The target is a polymerase nucleotidyl transferase domain-containing protein from Verrucomicrobiota.

Target sequence: MPIPALDEHGLLPAGVHDCTLEEVRLRFGRFQGSDVRGRLFARLAELLSELMRSELVASVVVDGSFVTAKPSPNDVDLLIVLKADHDWTADLGAFDYGLVSSTRMRRRFGFDVLVAEDGSRLYQRFVKFFSGNRENPTAAKGVLRIRL

Starting nanobody, numbered sequentially rather than by an antibody scheme: QVQLQESGGGLVQAGGSLRLSCAASGHTFRIATMGWFRQAPGKEREFVGAITWSKGFTSYADSVKDRFTISRDNAKNTVYLEMNNLKPEDTAVYYCAARDANFLNPGDPRKYDYWGQGTQVTVSS

Predicted starting complex, target first:
């Protein structure tokens, strides 16, 4: 599905918009006059490749100034959505821990991430958190979701 | 290692307010989530609320929602618990806790790696 047009404020319209990584690259991966977006996209693509190889992640929600009209975005906000059919409470060893470790994600990719199980109340609360505007609560904005 | 130290506890009259602080030291770059828990005499330790370090997402137990607010000052490596409209049933030892990952269940004390020593809050009727 194509990513919808940004609104008059340079934001995605309200909702969770399913897209592909290639659609993200085409819309947000390069703006004229700066290579900031190219570098951010390259790191995002590397992270998504690792998450895909794990086979434990259902999707990634992408937010932050990266998914706006801002010429030089400050951040990429990520929510890693874990597959619900794996027991994340009992068997979280070193490999699985690497998917949820804030330190590892910052060291390897330079991103801070949130993590929730697909279909959980925590997932719903994090999506609402990303979609909200604390300074203008009546103005909702959208986010992207890349299914893996 | 991360060390946590609570402060700001004390005696307060019902309806009053109190602010607790939790100062973190050591390898604070390892902190992803800070939580507050409390334990009253003869009761189980109970989740109060949590905040994510970098993004500021907060979650609260239903019993304290709308009365308590968690905030952070990353420059000072400190998390605050502002408690308003205090009730005698809020009397407890309050603990702060920290963990490296943004875990799926912020209310589960078994998921926190670092704990403070606790600070007593007593609310008189």
């Amino acid at each position: 599905m194509p990513i919808p047009a940004l609104d008059e404020h340079g934001l995605l319209p309200a909702g969770v918009h399913d897209c592909t990584l290639e659609e993200v690259r085409l819309r947000f991966g390069r703006f004229q006059g700066s290579d900031v977006r190219g570098r951010l996209f390259a790191r995002l693509a590397e992270l998504l490749s690792e998450l895909m190889r794990s086979e434990l992640v259902a999707s990634v929600v992408v937010d932050g100034s990266f998914v706006t009209a801002k010429p030089s975005p400050n951040d990429v906000d990520l929510l890693i959505v874990l597959k619900a059919d794996h027991d994340w409470t009992a068997d979280l060893g070193a490999f699985d821990y690497g998917l949820v470790s804030s330190t590892r994600m910052r060291r390897r990719f330079g991103f801070d991430v949130l993590v929730a199980e697909d279909g959980s109340r925590l997932y719903q609360r994090f999506v609402k958190f990303f979609s909200g505007n604390r300074e203008n609560p009546t103005a909702a904005k959208g986010v992207l979701r890349i299914r893996l | 290692q991360v060390q946590l130290q609570e402060s700001g506890g004390g005696l307060v009259q019902a309806g009053g307010s109190l602010r607790l602080s939790c100062a973190a030291s050591g390898h604070t770059f390892r902190i992803a989530t800070m939580g507050w828990f409390r334990q009253a005499p003869g009761k189980e330790r109970e989740f109060v609320g949590a905040i994510t370090w970098s993004k500021g997402f907060t979650s609260y137990a239903d019993s304290v929602k709308d009365r308590f607010t968690i905030s952070r000052d990353n420059a000072k490596n400190t998390v605050y618990l502002e408690m308003n409209n205090l009730k005698p049933e809020d009397t407890a030892v309050y603990y702060c806790a920290a963990r490296d990952a943004n875990f799926l269940n912020p209310g589960d004390p078994r998921k926190y790696d670092y704990w403070g020593q606790g600070t007593q809050v007593t609310v008189s009727s």

All structures and binding effects here are computed predictions, not measurements.

## Variant 1: position 54

Tyrosine went in place of the binder's Ser54 in CDR2. Its original contacts were unknown, because the starting nanobody could not be placed reliably on the target.

The mutation presumably made a superior binder, and it was kept. Tyr54 hydrogen-bonded to target Asp77 and lay against Asp112, Val113 and Leu114. A broad ring with a polar tip probably suited this partly acidic, partly greasy patch.

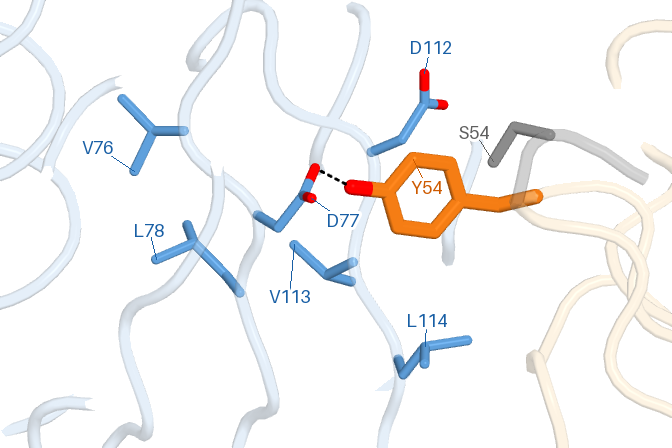
Tyrosine (orange) in place of Ser54 (gray), with target residues in blue, including Asp77 and Leu114. Only one of the repeated predictions is pictured each time, with dashes for its possible hydrogen bonds; the description keeps to bonds found in a majority of the models.

## Variant 2: position 105

Tyrosine replaced CDR3 Asn105, which only grazed target Thr89.

Edited this way, the binder was predicted to bind more strongly, and the mutation stayed. Tyr105 rested on target Trp88 and Thr89 and hydrogen-bonded to Glu117, apparently spanning a gap too wide for asparagine.

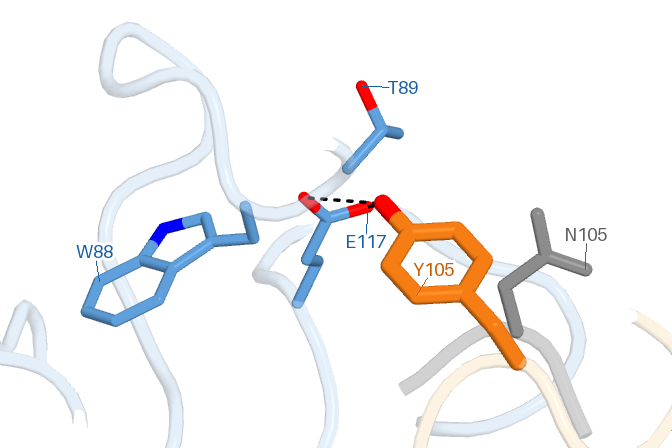
Tyrosine in place of Asn105, with target Trp88, Thr89 and Glu117.

## Variant 3: position 104

Aspartate replaced CDR3 Leu104, which sat against target Ala116.

Predicted affinity declined, so leucine stayed. Asp104 touched target Leu122 but lay near Glu117, and binder Asn102 lost its backbone hydrogen bond to target Val100. Repulsion between the acids likely unsettled the loop.

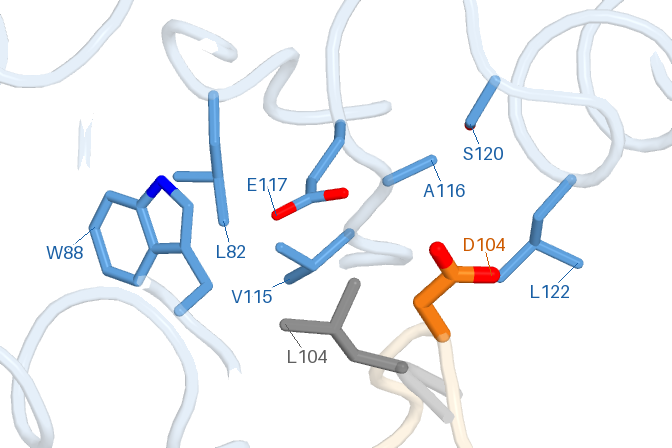
Aspartate in place of Leu104, near target Ala116, Glu117 and Leu122.

## Variant 4: position 57

Tyrosine replaced CDR2 Phe57, which leaned on Arg125, Phe126 and Phe129 of a target helix.

Modelled binding was far worse, and the variant was dropped. The ring kept those neighbours, but binder Thr58 and Asp100 lost hydrogen bonds to target Arg125 and Ser102. Perhaps accommodating an unpaired hydroxyl shifted the binder.

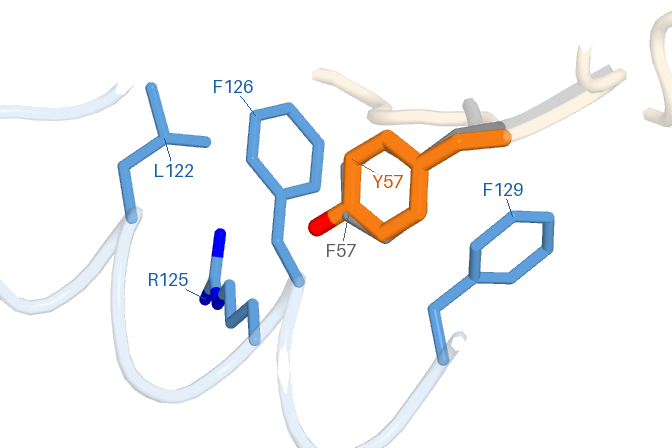
Tyrosine in place of Phe57, beside target Arg125, Phe126 and Phe129.

## Variant 5: position 58

Tyrosine replaced CDR2 Thr58, whose backbone hydrogen-bonded to target Arg125.

The predicted effect was severely detrimental, so threonine remained. The backbone bond survived, while binder Asp100 and Lys111 lost hydrogen bonds to the target backbone. The local contacts did not explain so large a drop.

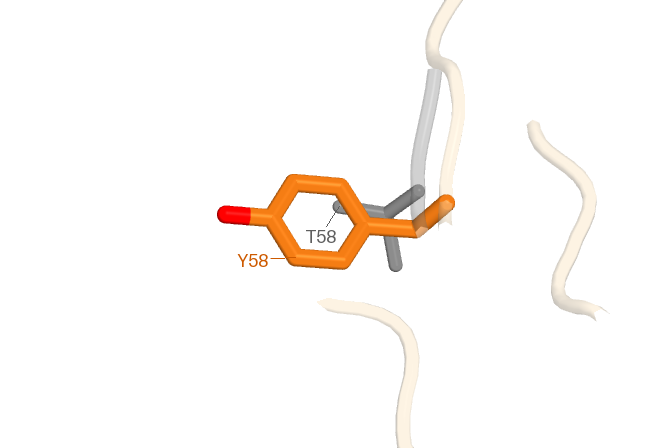
Tyrosine in place of Thr58, with no target residue near enough to draw.

## Variant 6: position 57

Glutamine replaced Phe57, the binder's ring against target Arg125, Phe126 and Phe129.

This presumably left the binder far inferior to the best design so far, and it was discarded. No dependable binding arrangement emerged. Since tyrosine had also fared badly, this aromatic patch seemed to want a wholly nonpolar ring.

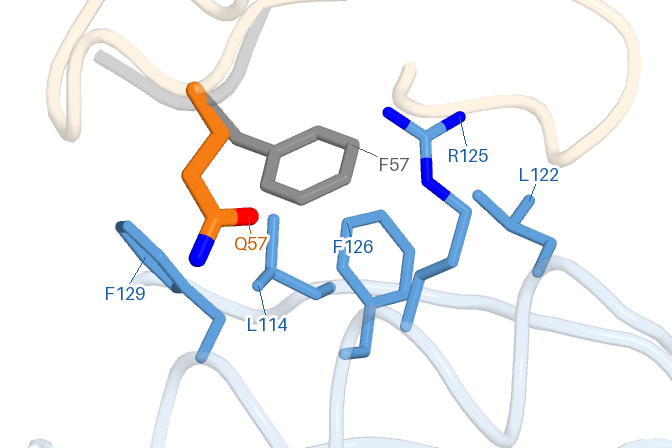
Glutamine in place of Phe57, overlaid on the earlier design's pose near target Arg125, Phe126 and Phe129.

## Variant 7: position 102

Glutamate replaced CDR3 Asn102, which hydrogen-bonded to the backbone of target Val100 and nestled against Val113 and Val115.

With this mutation, the nanobody was expected to bind much less strongly, so asparagine stayed. The complex could no longer be modelled with confidence. Glutamate is longer and charged and cannot donate side-chain hydrogen bonds, likely a poor match for valines and backbone carbonyls.

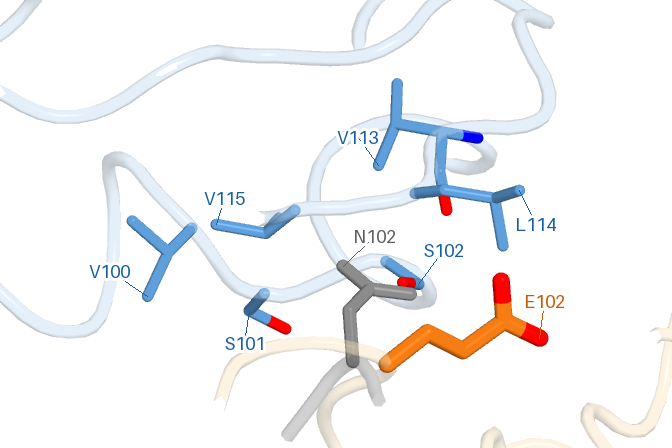
Glutamate in place of Asn102, among target Val100, Val113 and Val115.

## Variant 8: position 113

Isoleucine replaced CDR3 Asp113, which brushed target Tyr97.

Computed affinity held about steady, and the mutation was not adopted. Isoleucine touched Tyr97 just as lightly, while binder Asp100 and Asn102 rearranged their hydrogen bonds. The position was probably too peripheral to matter much.

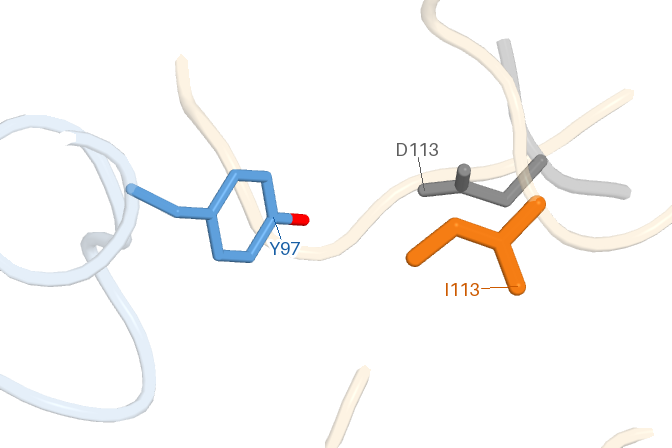
Isoleucine in place of Asp113, near target Tyr97.

## Variant 9: position 54

Histidine replaced binder Tyr54, which hydrogen-bonded to target Asp77 and covered Asp112 and Leu114.

Predicted binding was worse, so tyrosine was retained. His54 gave up those partners to lean on and hydrogen-bond with target Arg106. The shorter ring probably could not cover Leu114 while reaching Asp77.

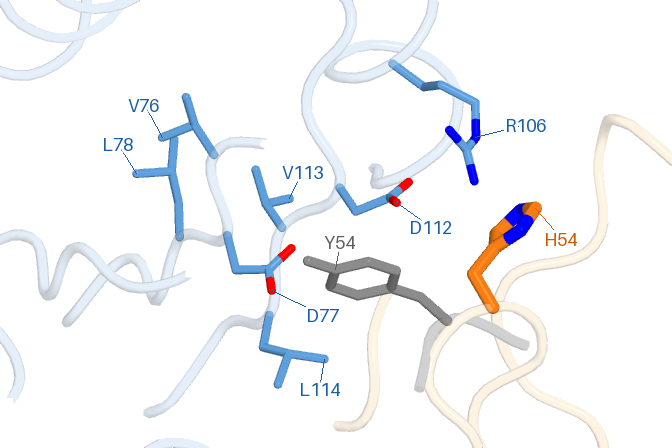
Histidine in place of Tyr54, with target Asp77, Arg106, Asp112 and Leu114.

## Variant 10: position 101

Phenylalanine replaced CDR3 Ala101, which contacted target Val100.

The computed effect was favorable, and the mutation was carried forward. Phe101 reached target Leu92 and Tyr97 as well as Val100, likely filling hydrophobic space that alanine had left open. Binder Asn102 also gained hydrogen bonds to target Ser102 and Val115, though Asp100 lost its bond to Tyr97.

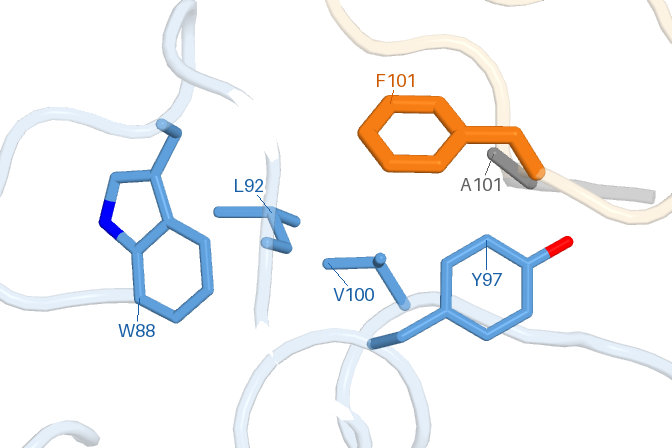
Phenylalanine in place of Ala101, among target Leu92, Tyr97 and Val100.

## Variant 11: position 58

Glutamine replaced binder Thr58, which held target Arg125 through its backbone.

The result was presumably on par with the best design so far, and threonine stayed. The backbone bond persisted. The position apparently tolerated a flexible polar side chain, though not tyrosine's rigid bulk.

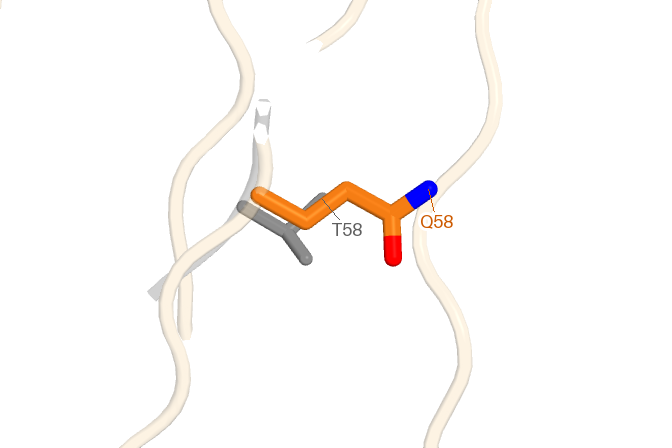
Glutamine in place of Thr58, with no target residue close enough to show.

## Variant 12: position 105

Lysine replaced binder Tyr105, which lay on target Trp88, Thr89 and Glu117 and hydrogen-bonded to the glutamate.

So mutated, the binder was predicted to bind less strongly, and tyrosine was kept. Lys105 formed a salt bridge with Glu117 but left Trp88 and Thr89. The charge pair apparently could not make up for the ring's broad contact.

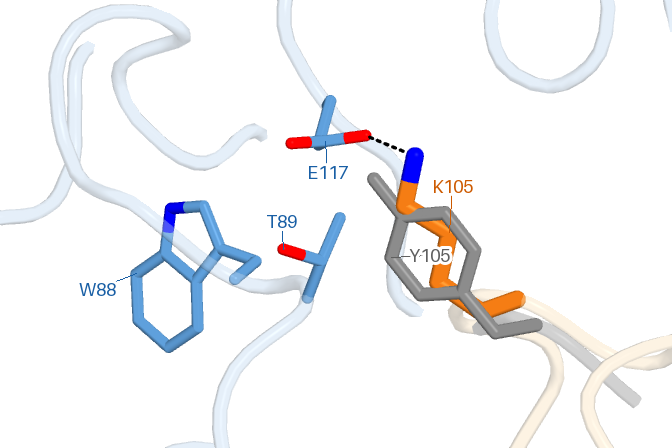
Lysine in place of Tyr105, with target Trp88, Thr89 and Glu117.

## Variant 13: positions 30, 59 and 101

This variant had leucine in place of CDR1 Arg30, and arginine in place of both CDR2 Ser59 and CDR3 Phe101. Arg30 had skimmed target Thr103, Ser59 had skimmed Arg125, and Phe101 had sat among Leu92, Tyr97 and Val100.

Predicted affinity fell steeply, and none of the mutations was kept. Leu30 remained marginal, and Arg59 approached the like-charged target Arg125. Arg101 kept Tyr97 and hydrogen-bonded to Trp88's backbone but lost Leu92 and Val100, while binder Tyr54 lost its bond to Asp77. Repulsion and lost hydrophobic contact were both plausible causes, but could not be separated.

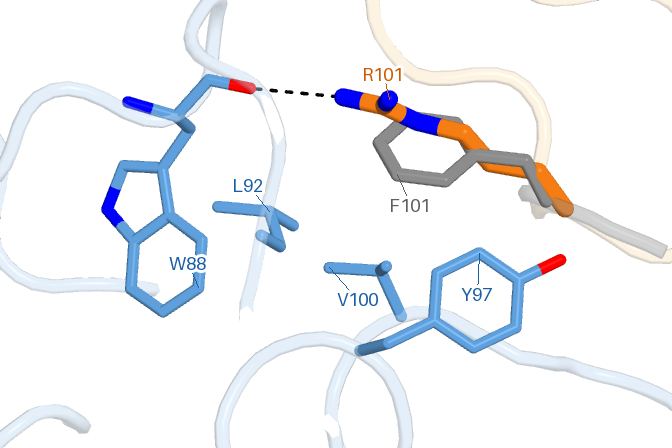
Arginine in place of Phe101, with target Trp88, Leu92, Tyr97 and Val100.

## Variant 14: position 108

Leucine replaced CDR3 Asp108, which had only slight contact with target Thr89.

Modelled binding was better, and leucine was adopted. It settled against Thr89, and contact with target Trp88 passed from binder Tyr105 to Leu104. A nonpolar side chain probably covered the threonine more readily than a water-loving carboxylate.

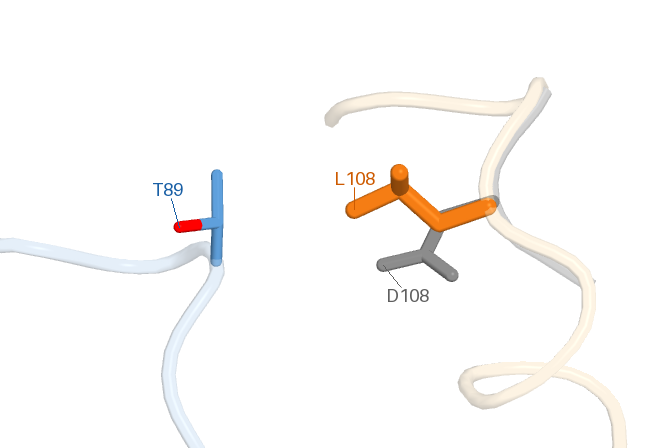
Leucine in place of Asp108, beside target Thr89.

## Variant 15: positions 30, 31 and 32

In CDR1, aspartate replaced Arg30, valine replaced Ile31 and serine replaced Ala32. Arg30 and Ala32 had grazed target Thr103 and Ser102, respectively, and Ile31 had no lasting contact.

The predicted effect was roughly neutral, and the set was not kept. Ser32 hydrogen-bonded to target Ser102, but Asp30 only brushed Thr103 and Arg106, and Val31 only Arg106. These edge contacts apparently added little.

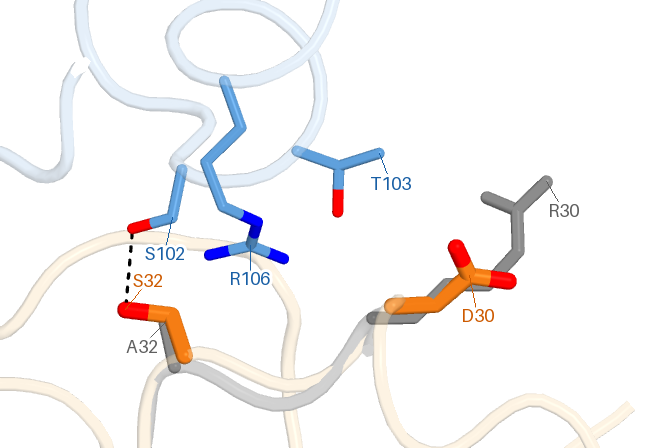
Aspartate in place of Arg30 and serine in place of Ala32, near target Ser102, Thr103 and Arg106.

## Variant 16: positions 30, 32 and 33

Aspartate again replaced Arg30 and serine replaced Ala32, now with glycine in place of CDR1 Thr33. The first two had lightly touched target Thr103 and Ser102, while Thr33 had no consistent partner.

The combination was presumably superior to the best design so far, and it was kept. Asp30 formed a salt bridge with target Arg107, Ser32 grazed Ser102 and Thr103, and Gly33 stayed out of contact. Glycine may have let the loop bring Asp30 to the arginine, but Ile31 was also retained this time, so no single mutation could be credited.

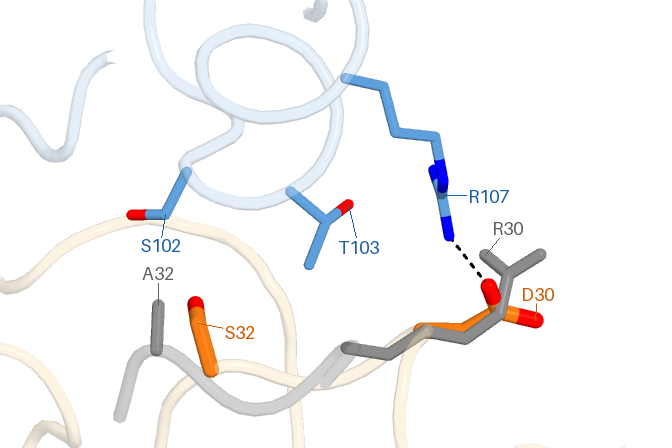
Aspartate in place of Arg30 and serine in place of Ala32, near target Ser102, Thr103 and Arg107.

## What the target wants

The best design overall carried Asp30, Ser32, Gly33, Tyr54, Phe101, Tyr105 and Leu108. It had a confidently modelled interface and was predicted to bind far better than the start.

Final sequence: QVQLQESGGGLVQAGGSLRLSCAASGHTFDISGMGWFRQAPGKEREFVGAITWYKGFTSYADSVKDRFTISRDNAKNTVYLEMNNLKPEDTAVYYCAARDFNFLYPGLPRKYDYWGQGTQVTVSS

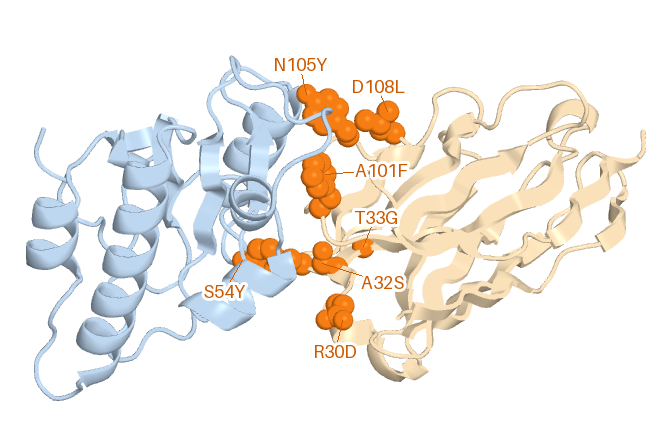
The final complex, with the target pale blue, the binder pale orange and side chains that differ from the start as orange spheres.

The predictions favored phenylalanine on the target's hydrophobic patches: binder Phe57 against Leu114, Phe126 and Phe129, and Phe101 against Leu92, Tyr97 and Val100. They favored tyrosine where a surface adjoined an acid, with Tyr54 reaching target Asp77 and Tyr105 reaching Glu117. Leucine suited binder position 104, by target Val100 and Val115, and position 108, on Thr89.

Polar residues completed the modelled interface. The binder's compact, neutral Asn102 bonded to the target backbone, and its Asp100 to the stretch from Ser101 to Thr103. Binder Asp30, Lys55 and Arg110 paired with target Arg107, Asp77 and Asp91, respectively, although their individual contributions were not isolated.

The predictions argued against polar groups at binder position 57, a bulky ring at 58, acids at 102 or 104, and exchanging Tyr54 for histidine or Tyr105 for lysine. Arginines at 59 and 101 were also suspect, though they were tried only as part of a larger change.